# Design review: a minibinder for BAB1_0506

The target is the UPF0301 protein BAB1_0506 from Brucella abortus.

Target sequence: MTTHRKPSQEQGFLNGQFLLAMPGMSDERFARSVVYICAHSDEGAMGFIINQLQPVQFPDLLRQIGVIGEEDLIILPDRAQHMVVRNGGPVDRTRGFVLHSDDYMVDSTMPVSDDVCLTATVDILRAIYGGGGPERALMALGYSGWAPGQLEMEVAENGWLTCDAPLDMLFDSDIEGKYSRLMLHMGIDMSRLVFDAGHA

Starting design: MREYELSEEELEEIRRAAERAVDRFMREAERKGMSEEDMLSAVQLRLLRFLLYLRDNGESEETISEFAKEFRKALRDYLRRRRR

Predicted starting complex, target first:
């Protein structure tokens, strides 16, 4: 127990990776959550829960923020009609964010990884509504934030499991099964975790 | 009298603000002895937080987008000078 590591700096920061909440996660808002980390440094981190639904529907959101007219009959493309709005986390819960493929770029777009970008301006919502925009996208309201050192501490205390975030896993449409499939992808059988905790 | 979303004067003010922000952030990171990889991670988080701050304070999407554009340009220029 004498080894002292700086886990985040020695292993690199977790930009572009998933956090998977471990069973001991004490914060119920993050129980069984999958979080995508879009930014991480010695000053903290920011990310989005990607496997929790918001009750608001995407067309209603577009009306609330003024992308579509309240009284206009506008043909809704299948994508806009069926796009799922996710709870990204407890901070700034009315603020919209889009994680998306790098085939869509505006001046405010932030590269997160080689293949993933983050855009929070109305431009991307208008593009998606119009049947264009990035090939792959997910919409979140709110975000998750960590103070300096906080994420590193939570990982060290086994609050989170970390793993790579392939595009197919990130943008997968199965929100409800995402946690279990990612745990299985990492070689962890969730039934064995619960069973082992009870029976050692 | 014509109304612009962003005048030439406003564009110039945004450019200078972005250049000062990059200079301040990167000099602080260098004083901390950060690797280039770590400096870029820190800048990404700071930029994202600052853009959210601007929006929270009522700045237009056009202003926010212009700042982000100029910030990235200034960062590229900073890194080119640093690597020489």
């Amino acid at each position: 127990m004498t080894t002292h590591r700086k886990p985040s700096q020695e292993q690199g920061f977790l930009n572009g990776q998933f956090l998977l909440a471990m069973p001991g996660m004490s914060d119920e808002r993050f129980a069984r959550s999958v979080v995508y980390i879009c930014a991480h440094s010695d000053e903290g981190a920011m990310g989005f829960i990607i496997n929790q639904l918001q009750p608001v529907q995407f067309p209603d959101l577009l009306r609330q923020i003024g992308v579509i007219g309240e009284e206009d009959l506008i043909i809704l493309p299948d994508r806009a009609q069926h796009m799922v709005v996710r709870n990204g986390g407890p901070v700034d819960r009315t603020r919209g964010f889009v994680l998306h493929s790098d085939d869509y770029m505006v001046d405010s777009t932030m590269p997160v990884s080689d293949d993933v970008c983050l855009t929070a301006t109305v431009d991307i919502l208008r593009a998606i509504y119009g049947g264009g925009g990035p090939e792959r996208a997910l919409m979140a309201l709110g975000y998750s934030g960590w103070a300096p050192g906080q994420l590193e501490m939570e990982v060290a205390e086994n609050g989170w499991l970390t793993c790579d975030a392939p595009l197919d896993m990130l943008f997968d449409s199965d929100i409800e099964g995402k946690y279990s499939r990612l745990m299985l992808h990492m070689g962890i059988d969730m039934s064995r975790l619960v069973f082992d905790a009870g029976h050692a | 009298m014509r109304e612009y979303e962003l005048s030439e004067e406003e564009l110039e003010e945004i450019r200078r603000a972005a250049e000062r922000a990059v200079d301040r952030f990167m000099r602080e990171a260098e004083r901390k002895g950060m690797s280039e990889e770590d400096m870029l991670s820190a800048v990404q988080l700071r930029l994202l937080r600052f853009l959210l701050y601007l929006r929270d304070n009522g700045e237009s999407e056009e202003t926010i987008s212009e700042f982000a554009k100029e910030f990235r340009k200034a960062l590229r220029d900073y890194l080119r000078r640093r690597r020489r």

Nothing here is measured: all structures and binding effects are computed predictions.

## Round 1

With binder methionine 34 changed to asparagine and glutamate 61 to aspartate, predicted binding matches the starting design's, so neither replacement is kept. Loop position 34 only grazes target Asp42 either way. On helix 3, the shorter acid still packs against target Thr121 and Val122 and bonds to the Val122 backbone. It avoids the like charge of target Asp123, without evident net benefit.

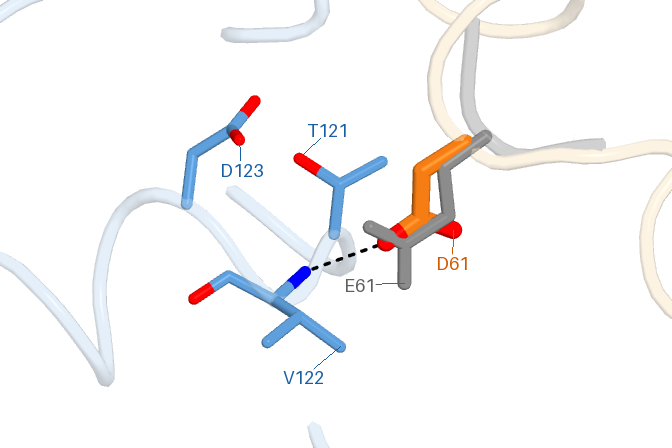
Glutamate 61 to aspartate beside target Thr121, Val122 and Asp123, with the old side chain gray, the new one orange and target residues blue. Here and below, any dashes link polar atoms that lie close in one sampled model; a bond that most other predictions lack is treated as absent in the text.

## Round 2

Changing leucine 47 to valine and leucine 48 to lysine likely weakens engagement sharply, and both are dropped. No reliable placement emerges. These helix 2 leucines normally cover target Met110, Met46 and Leu118, so valine may fall short, while lysine brings charge to a hydrophobic patch.

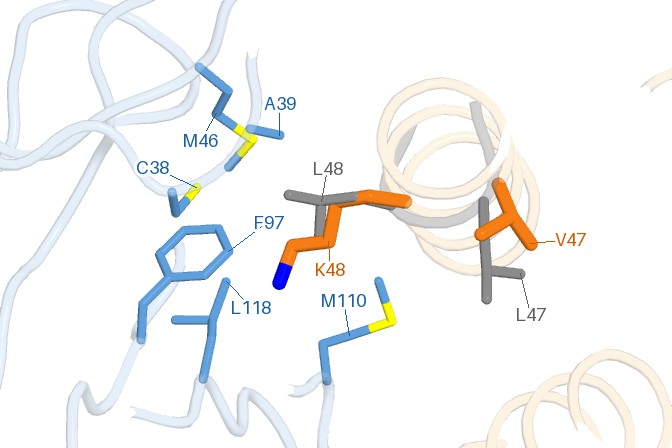
Leucine 47 to valine and leucine 48 to lysine, overlaid on the earlier pose near target Met46, Met110 and Leu118.

## Round 3

Lysine 32 to arginine, serine 41 to threonine and serine 65 to aspartate are together predicted to reduce affinity greatly, and are discarded. Originally, binder Lys32 forms a salt bridge with target Glu43, binder Ser41 rests on target Phe13, and binder Ser65 skims target Asp107. An added acid could repel Asp107, but the variant's position is too uncertain to assign a cause.

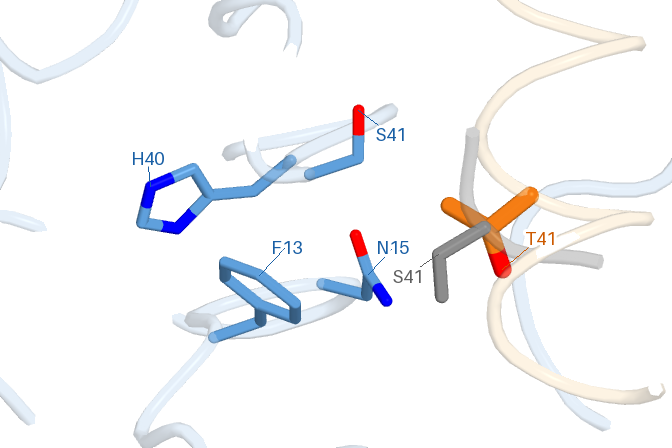
Binder serine 41 to threonine, with target Phe13, Asn15, His40 and Ser41.

## Round 4

For leucine 45 to alanine with leucine 51 to tyrosine, the computed verdict is strongly unfavorable, and neither stays. The variant has no dependable docking. On helix 2, Leu45 nestles against target Ala39, Glu43, Gly44 and Ala45, a surface alanine probably cannot fill. Tyrosine could also crowd the spot where binder Leu51 brushes target Met110.

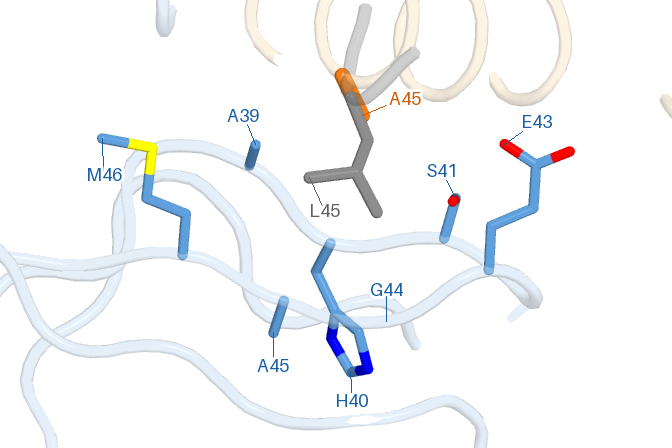
Leucine 45 to alanine, with target Ala39, Glu43, Gly44 and Ala45.

## Round 5

A variant changing arginine 55 to tyrosine and glutamate 61 to alanine is predicted to bind less strongly than the best design so far, and is set aside. Its placement is unresolved. Binder Arg55 normally bonds to the backbone of target Ala120, and binder Glu61 to that of target Val122, so the pair may remove neighboring anchors.

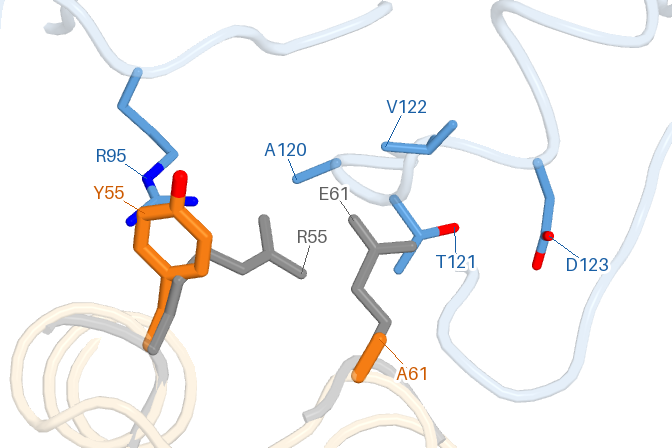
Arginine 55 to tyrosine and glutamate 61 to alanine, superimposed on the earlier pose near target Arg95, Ala120 and Val122.

## Round 6

With aspartate 38 to histidine, arginine 55 to tyrosine and lysine 69 to serine, engagement likely fades, and none is retained. Binder Asp38 ordinarily lies against target Phe13, and binder Lys69 against target Asp107; the new contacts cannot be read reliably. Tyr55 is a shared suspect with round 5, though neither round isolates it.

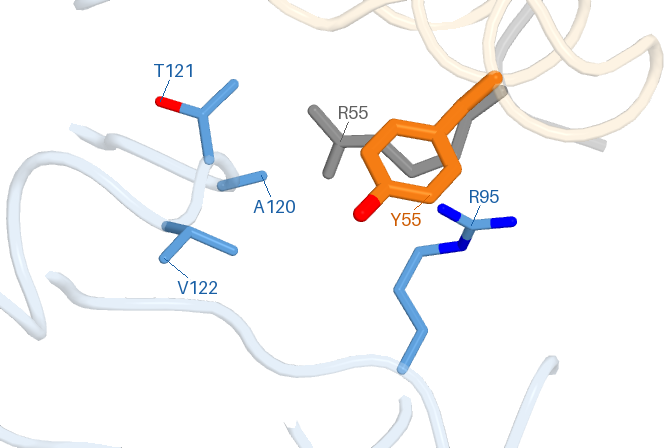
Arginine 55 to tyrosine, with target Arg95, Ala120, Thr121 and Val122.

## Round 7

Alanine 42 to serine with aspartate 56 to methionine is predicted to cut affinity substantially, and both are left behind. No convincing complex results. Binder Ala42 hardly meets target Ser41, whereas binder Asp56 forms a salt bridge with target Arg95. Methionine cannot supply that charge, making it the likelier cause.

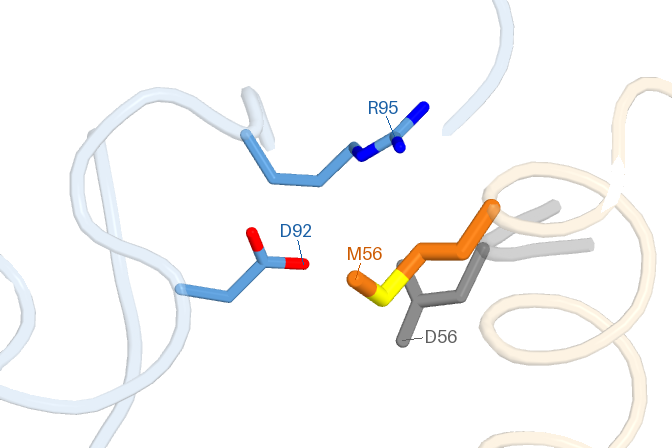
Aspartate 56 to methionine, with target Asp92 and Arg95.

## Round 8

The predicted verdict on serine 65 to histidine and arginine 72 to histidine is very unfavorable, so helix 3 stays unchanged. Binder Ser65 makes only glancing contacts, but Arg72 bonds to the backbone of target Asp107 and Thr109. Shorter, mostly neutral histidine may fail to replace those bonds, although the variant cannot be positioned with confidence.

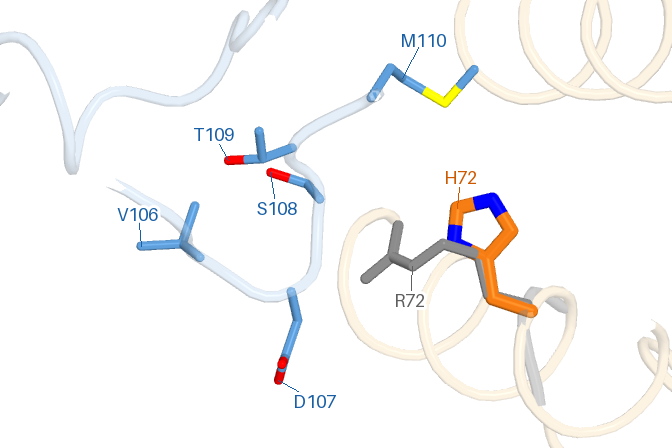
Arginine 72 to histidine, laid onto the earlier pose beside target Asp107, Ser108 and Thr109.

## Round 9

Changing arginine 55 to glutamine alone gives stronger predicted binding, and this becomes the best design so far. At this helix 2 position, arginine presses against target Arg95, positive against positive. Glutamine forms a hydrogen bond with Arg95 instead and preserves the bond to the target's Ala120 backbone. The site apparently suits a neutral, flexible amide, which may offer a geometry that tyrosine cannot.

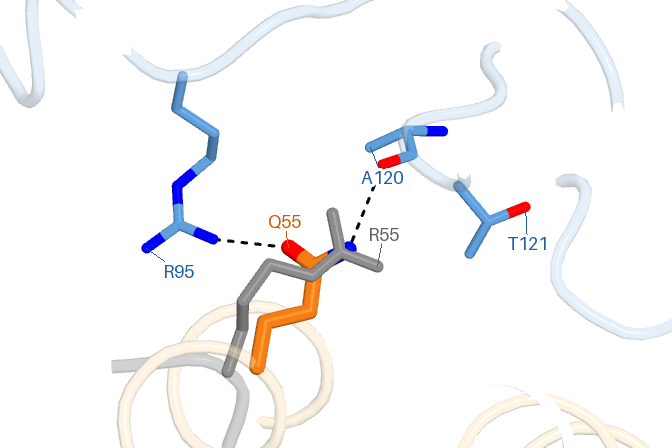
Arginine 55 to glutamine, with target Arg95, Ala120 and Thr121.

## Round 10

With arginine 49 to tyrosine, engagement likely weakens, and arginine stays. The helix 2 arginine bonds to the backbone of target Glu43. Tyrosine bonds to the target's Ala45 backbone instead and packs against target Met46 and Tyr143. Meanwhile, binder Leu52 loses Met46, and binder Ser41 loses target Phe13. The ring may disturb its neighbors more than its new contacts repay.

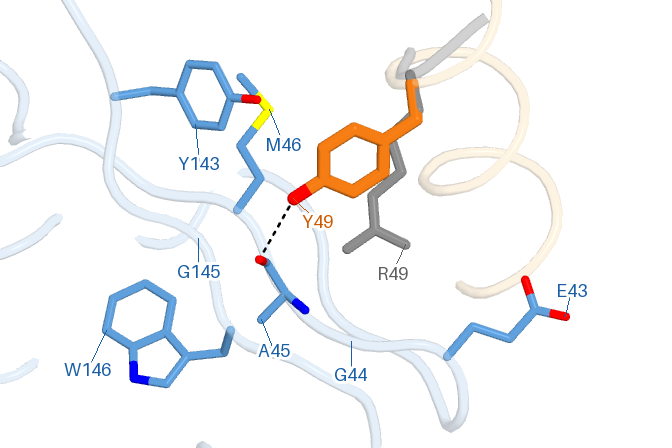
Arginine 49 to tyrosine, with target Glu43, Ala45, Met46 and Tyr143.

## Round 11

Alanine 42 to leucine with leucine 48 to glutamate is computed to lower affinity steeply, and is rejected. No trustworthy arrangement is found. Binder Ala42 is peripheral, while Leu48 sits against target Met46, Met110 and Leu118. Both charges tried at position 48 accompany large predicted losses, suggesting that this patch needs a nonpolar partner.

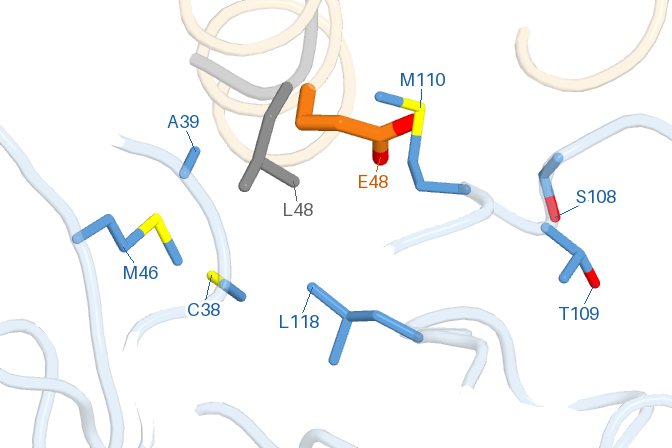
Leucine 48 to glutamate, overlaid on the earlier pose with target Met46, Met110 and Leu118.

## Round 12

For glutamine 44 to arginine with arginine 72 to lysine, the modelled verdict is favorable, and both carry forward. On helix 2, Arg44 keeps glutamine's bond to the target's Pro111 backbone, while adding a hydrogen bond to target Asn15 and packing on target Ala39. Binder Lys72 preserves the backbone bonds to target Asp107 and Thr109. Arg44's longer reach plausibly explains the gain, but is not tested alone.

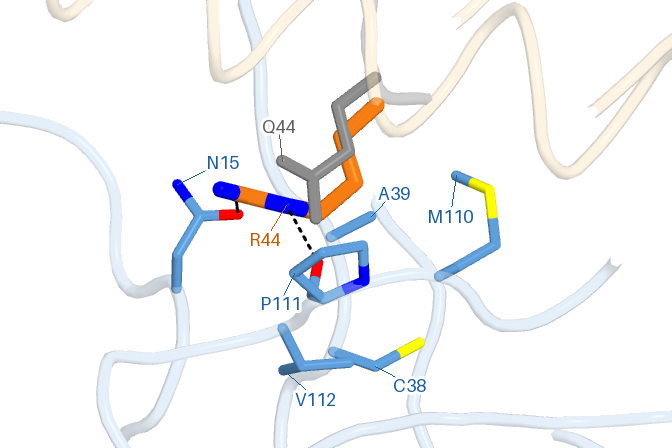
Glutamine 44 to arginine, with target Asn15, Ala39 and Pro111.

## Round 13

The variant with methionine 34 to phenylalanine and glutamate 37 to lysine is expected to bind more strongly, and becomes the best design so far. Where methionine grazes target Asp42, the loop's new ring packs against both Asp42 and target Phe13. Binder position 37 has no lasting contact either way, though lysine may suit the acidic surface nearby. Binder Lys32 gains salt bridges to target Asp42 and Glu43, while binder Arg44 loses its bond to target Pro111. Either replacement could contribute.

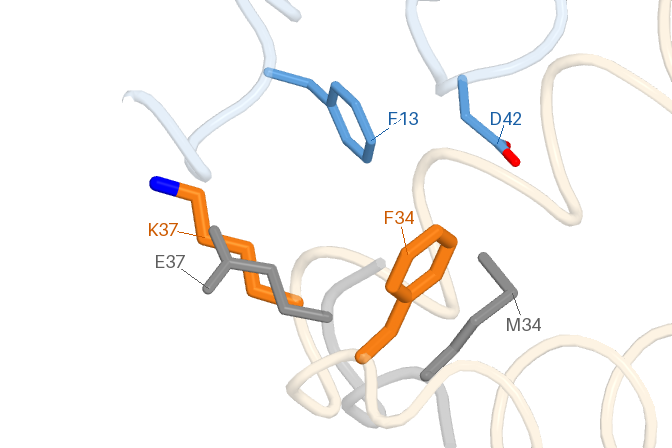
Methionine 34 to phenylalanine and glutamate 37 to lysine, with target Phe13 and Asp42.

## Round 14

With alanine 42 to leucine alone, engagement likely holds steady, and alanine stays. Leucine turns a light touch into packing on target Ser41 and Glu43, but binder Phe34 loses target Phe13, perhaps cancelling the benefit. This tolerance, albeit in a later design, points toward Glu48 as the problem in round 11.

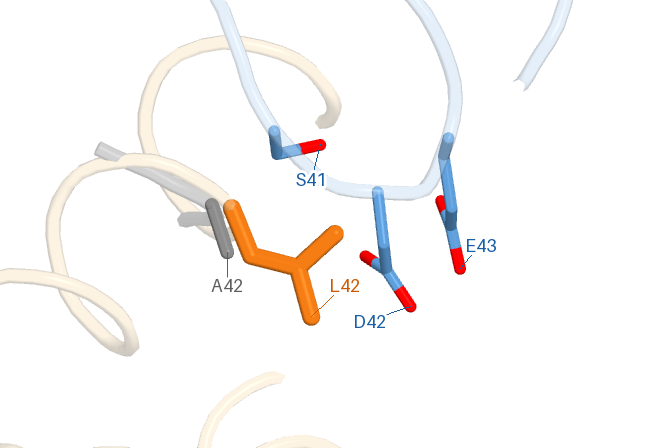
Alanine 42 to leucine, with target Ser41, Asp42 and Glu43.

## Round 15

Serine 41 to glutamate with arginine 44 to methionine brings a large predicted drop in affinity, and neither is adopted. The variant's binding mode is unclear. In the best design so far, binder Ser41 packs on target Phe13 and bonds to target Asn15, while binder Arg44 only skirts target Met110, Pro111 and Val112. Glutamate may be too large for serine's niche, and both replacements make the binder more negative near an acidic loop.

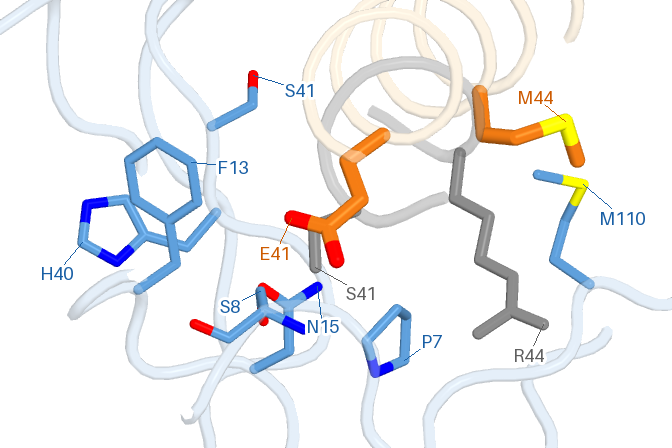
Binder serine 41 to glutamate and arginine 44 to methionine, with target Phe13, Asn15 and Met110.

## Round 16

On serine 65 to glutamine with lysine 72 to tyrosine, the predicted verdict is unfavorable, and both are dropped. Binder Gln65 gains a hydrogen bond to target Asp123. Binder Tyr72 trades lysine's backbone bonds to target Asp107 and Thr109 for packing on target Met110 and Pro111, and binder Leu51 loses Met110. Together with round 8, this suggests that position 72 prefers a long, positive hydrogen-bond donor to a ring.

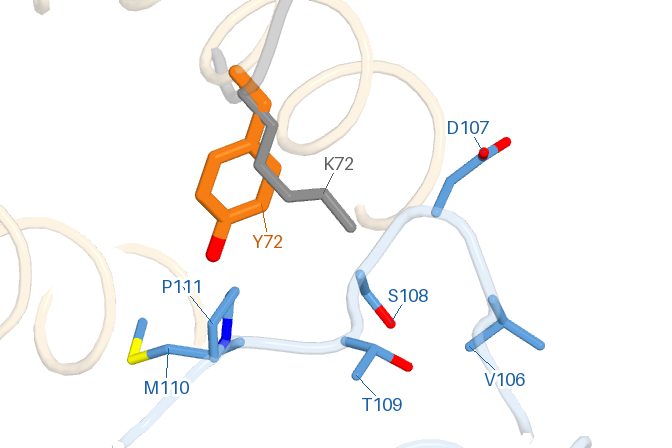
Lysine 72 to tyrosine, with target Asp107, Thr109, Met110 and Pro111.

## Round 17

Changing arginine 20 to glutamate, leucine 52 to methionine and alanine 68 to isoleucine strengthens predicted binding, and all three are kept. Position 20 on helix 1 has no persistent target contact. Binder Met52 retains leucine's packing on target Met46, Arg95 and Tyr143 but loses Phe97, and binder Ile68 rests on target Ser108 as alanine does. Nearby, binder Ser41 gains a bond to the target's His40 backbone, and binder Arg44 recovers target Ala39 and Pro111. A subtle repacking may help, but the contacts do not single out a cause.

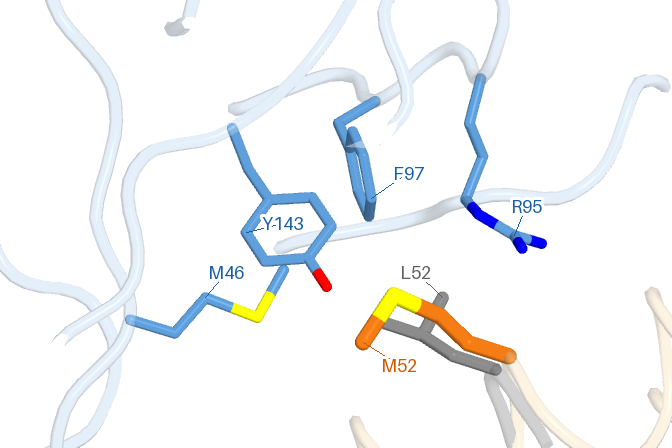
Leucine 52 to methionine, with target Met46, Arg95, Phe97 and Tyr143.

## What the predictions favor

The best design overall combines rounds 9, 12, 13 and 17. Its predicted binding is far better than the starting design's, and its interface is modelled with confidence.

Final design: MREYELSEEELEEIRRAAEEAVDRFMREAERKGFSEKDMLSAVRLRLLRFLMYLQDNGESEETISEFIKEFKKALRDYLRRRRR

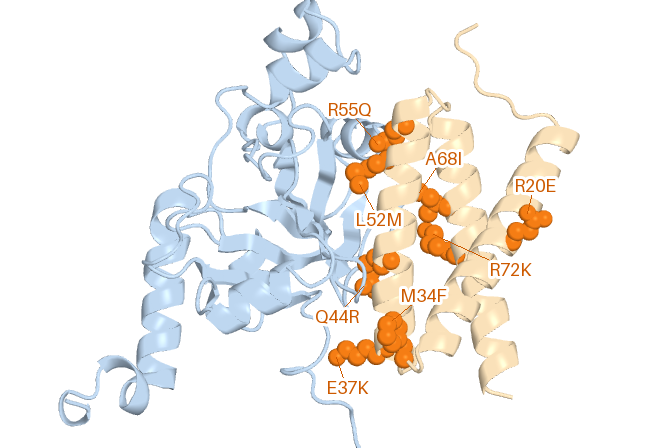
The whole final complex, with the target pale blue, the binder pale orange and side chains that differ from the start as orange spheres.

The predictions favor a nonpolar center on helix 2: Leu45 against target Ala39 and Gly44, with Leu47, Leu48 and Met52 covering target Met46, Met110, Leu118 and Tyr143. At the edge, binder Phe34 covers target Phe13, beside a small, polar binder Ser41.

Around this center, they favor matched charges and backbone hydrogen bonds. Binder Lys32 and Arg46 pair with the target's acidic Asp42–Glu43 loop, while neutral Gln55 and acidic Asp56 meet target Arg95. Binder Arg44, Arg49, Glu61 and Lys72 reach the target backbone at Pro111, Glu43, Val122 and Asp107/Thr109, respectively.

The models argue against charge at binder position 48, shrinking 45, enlarging 41, removing the acid at 56, and tyrosine or histidine where tried at 49, 55 and 72. Only the caution at 49 rests on a single replacement; the others are inferred from combinations.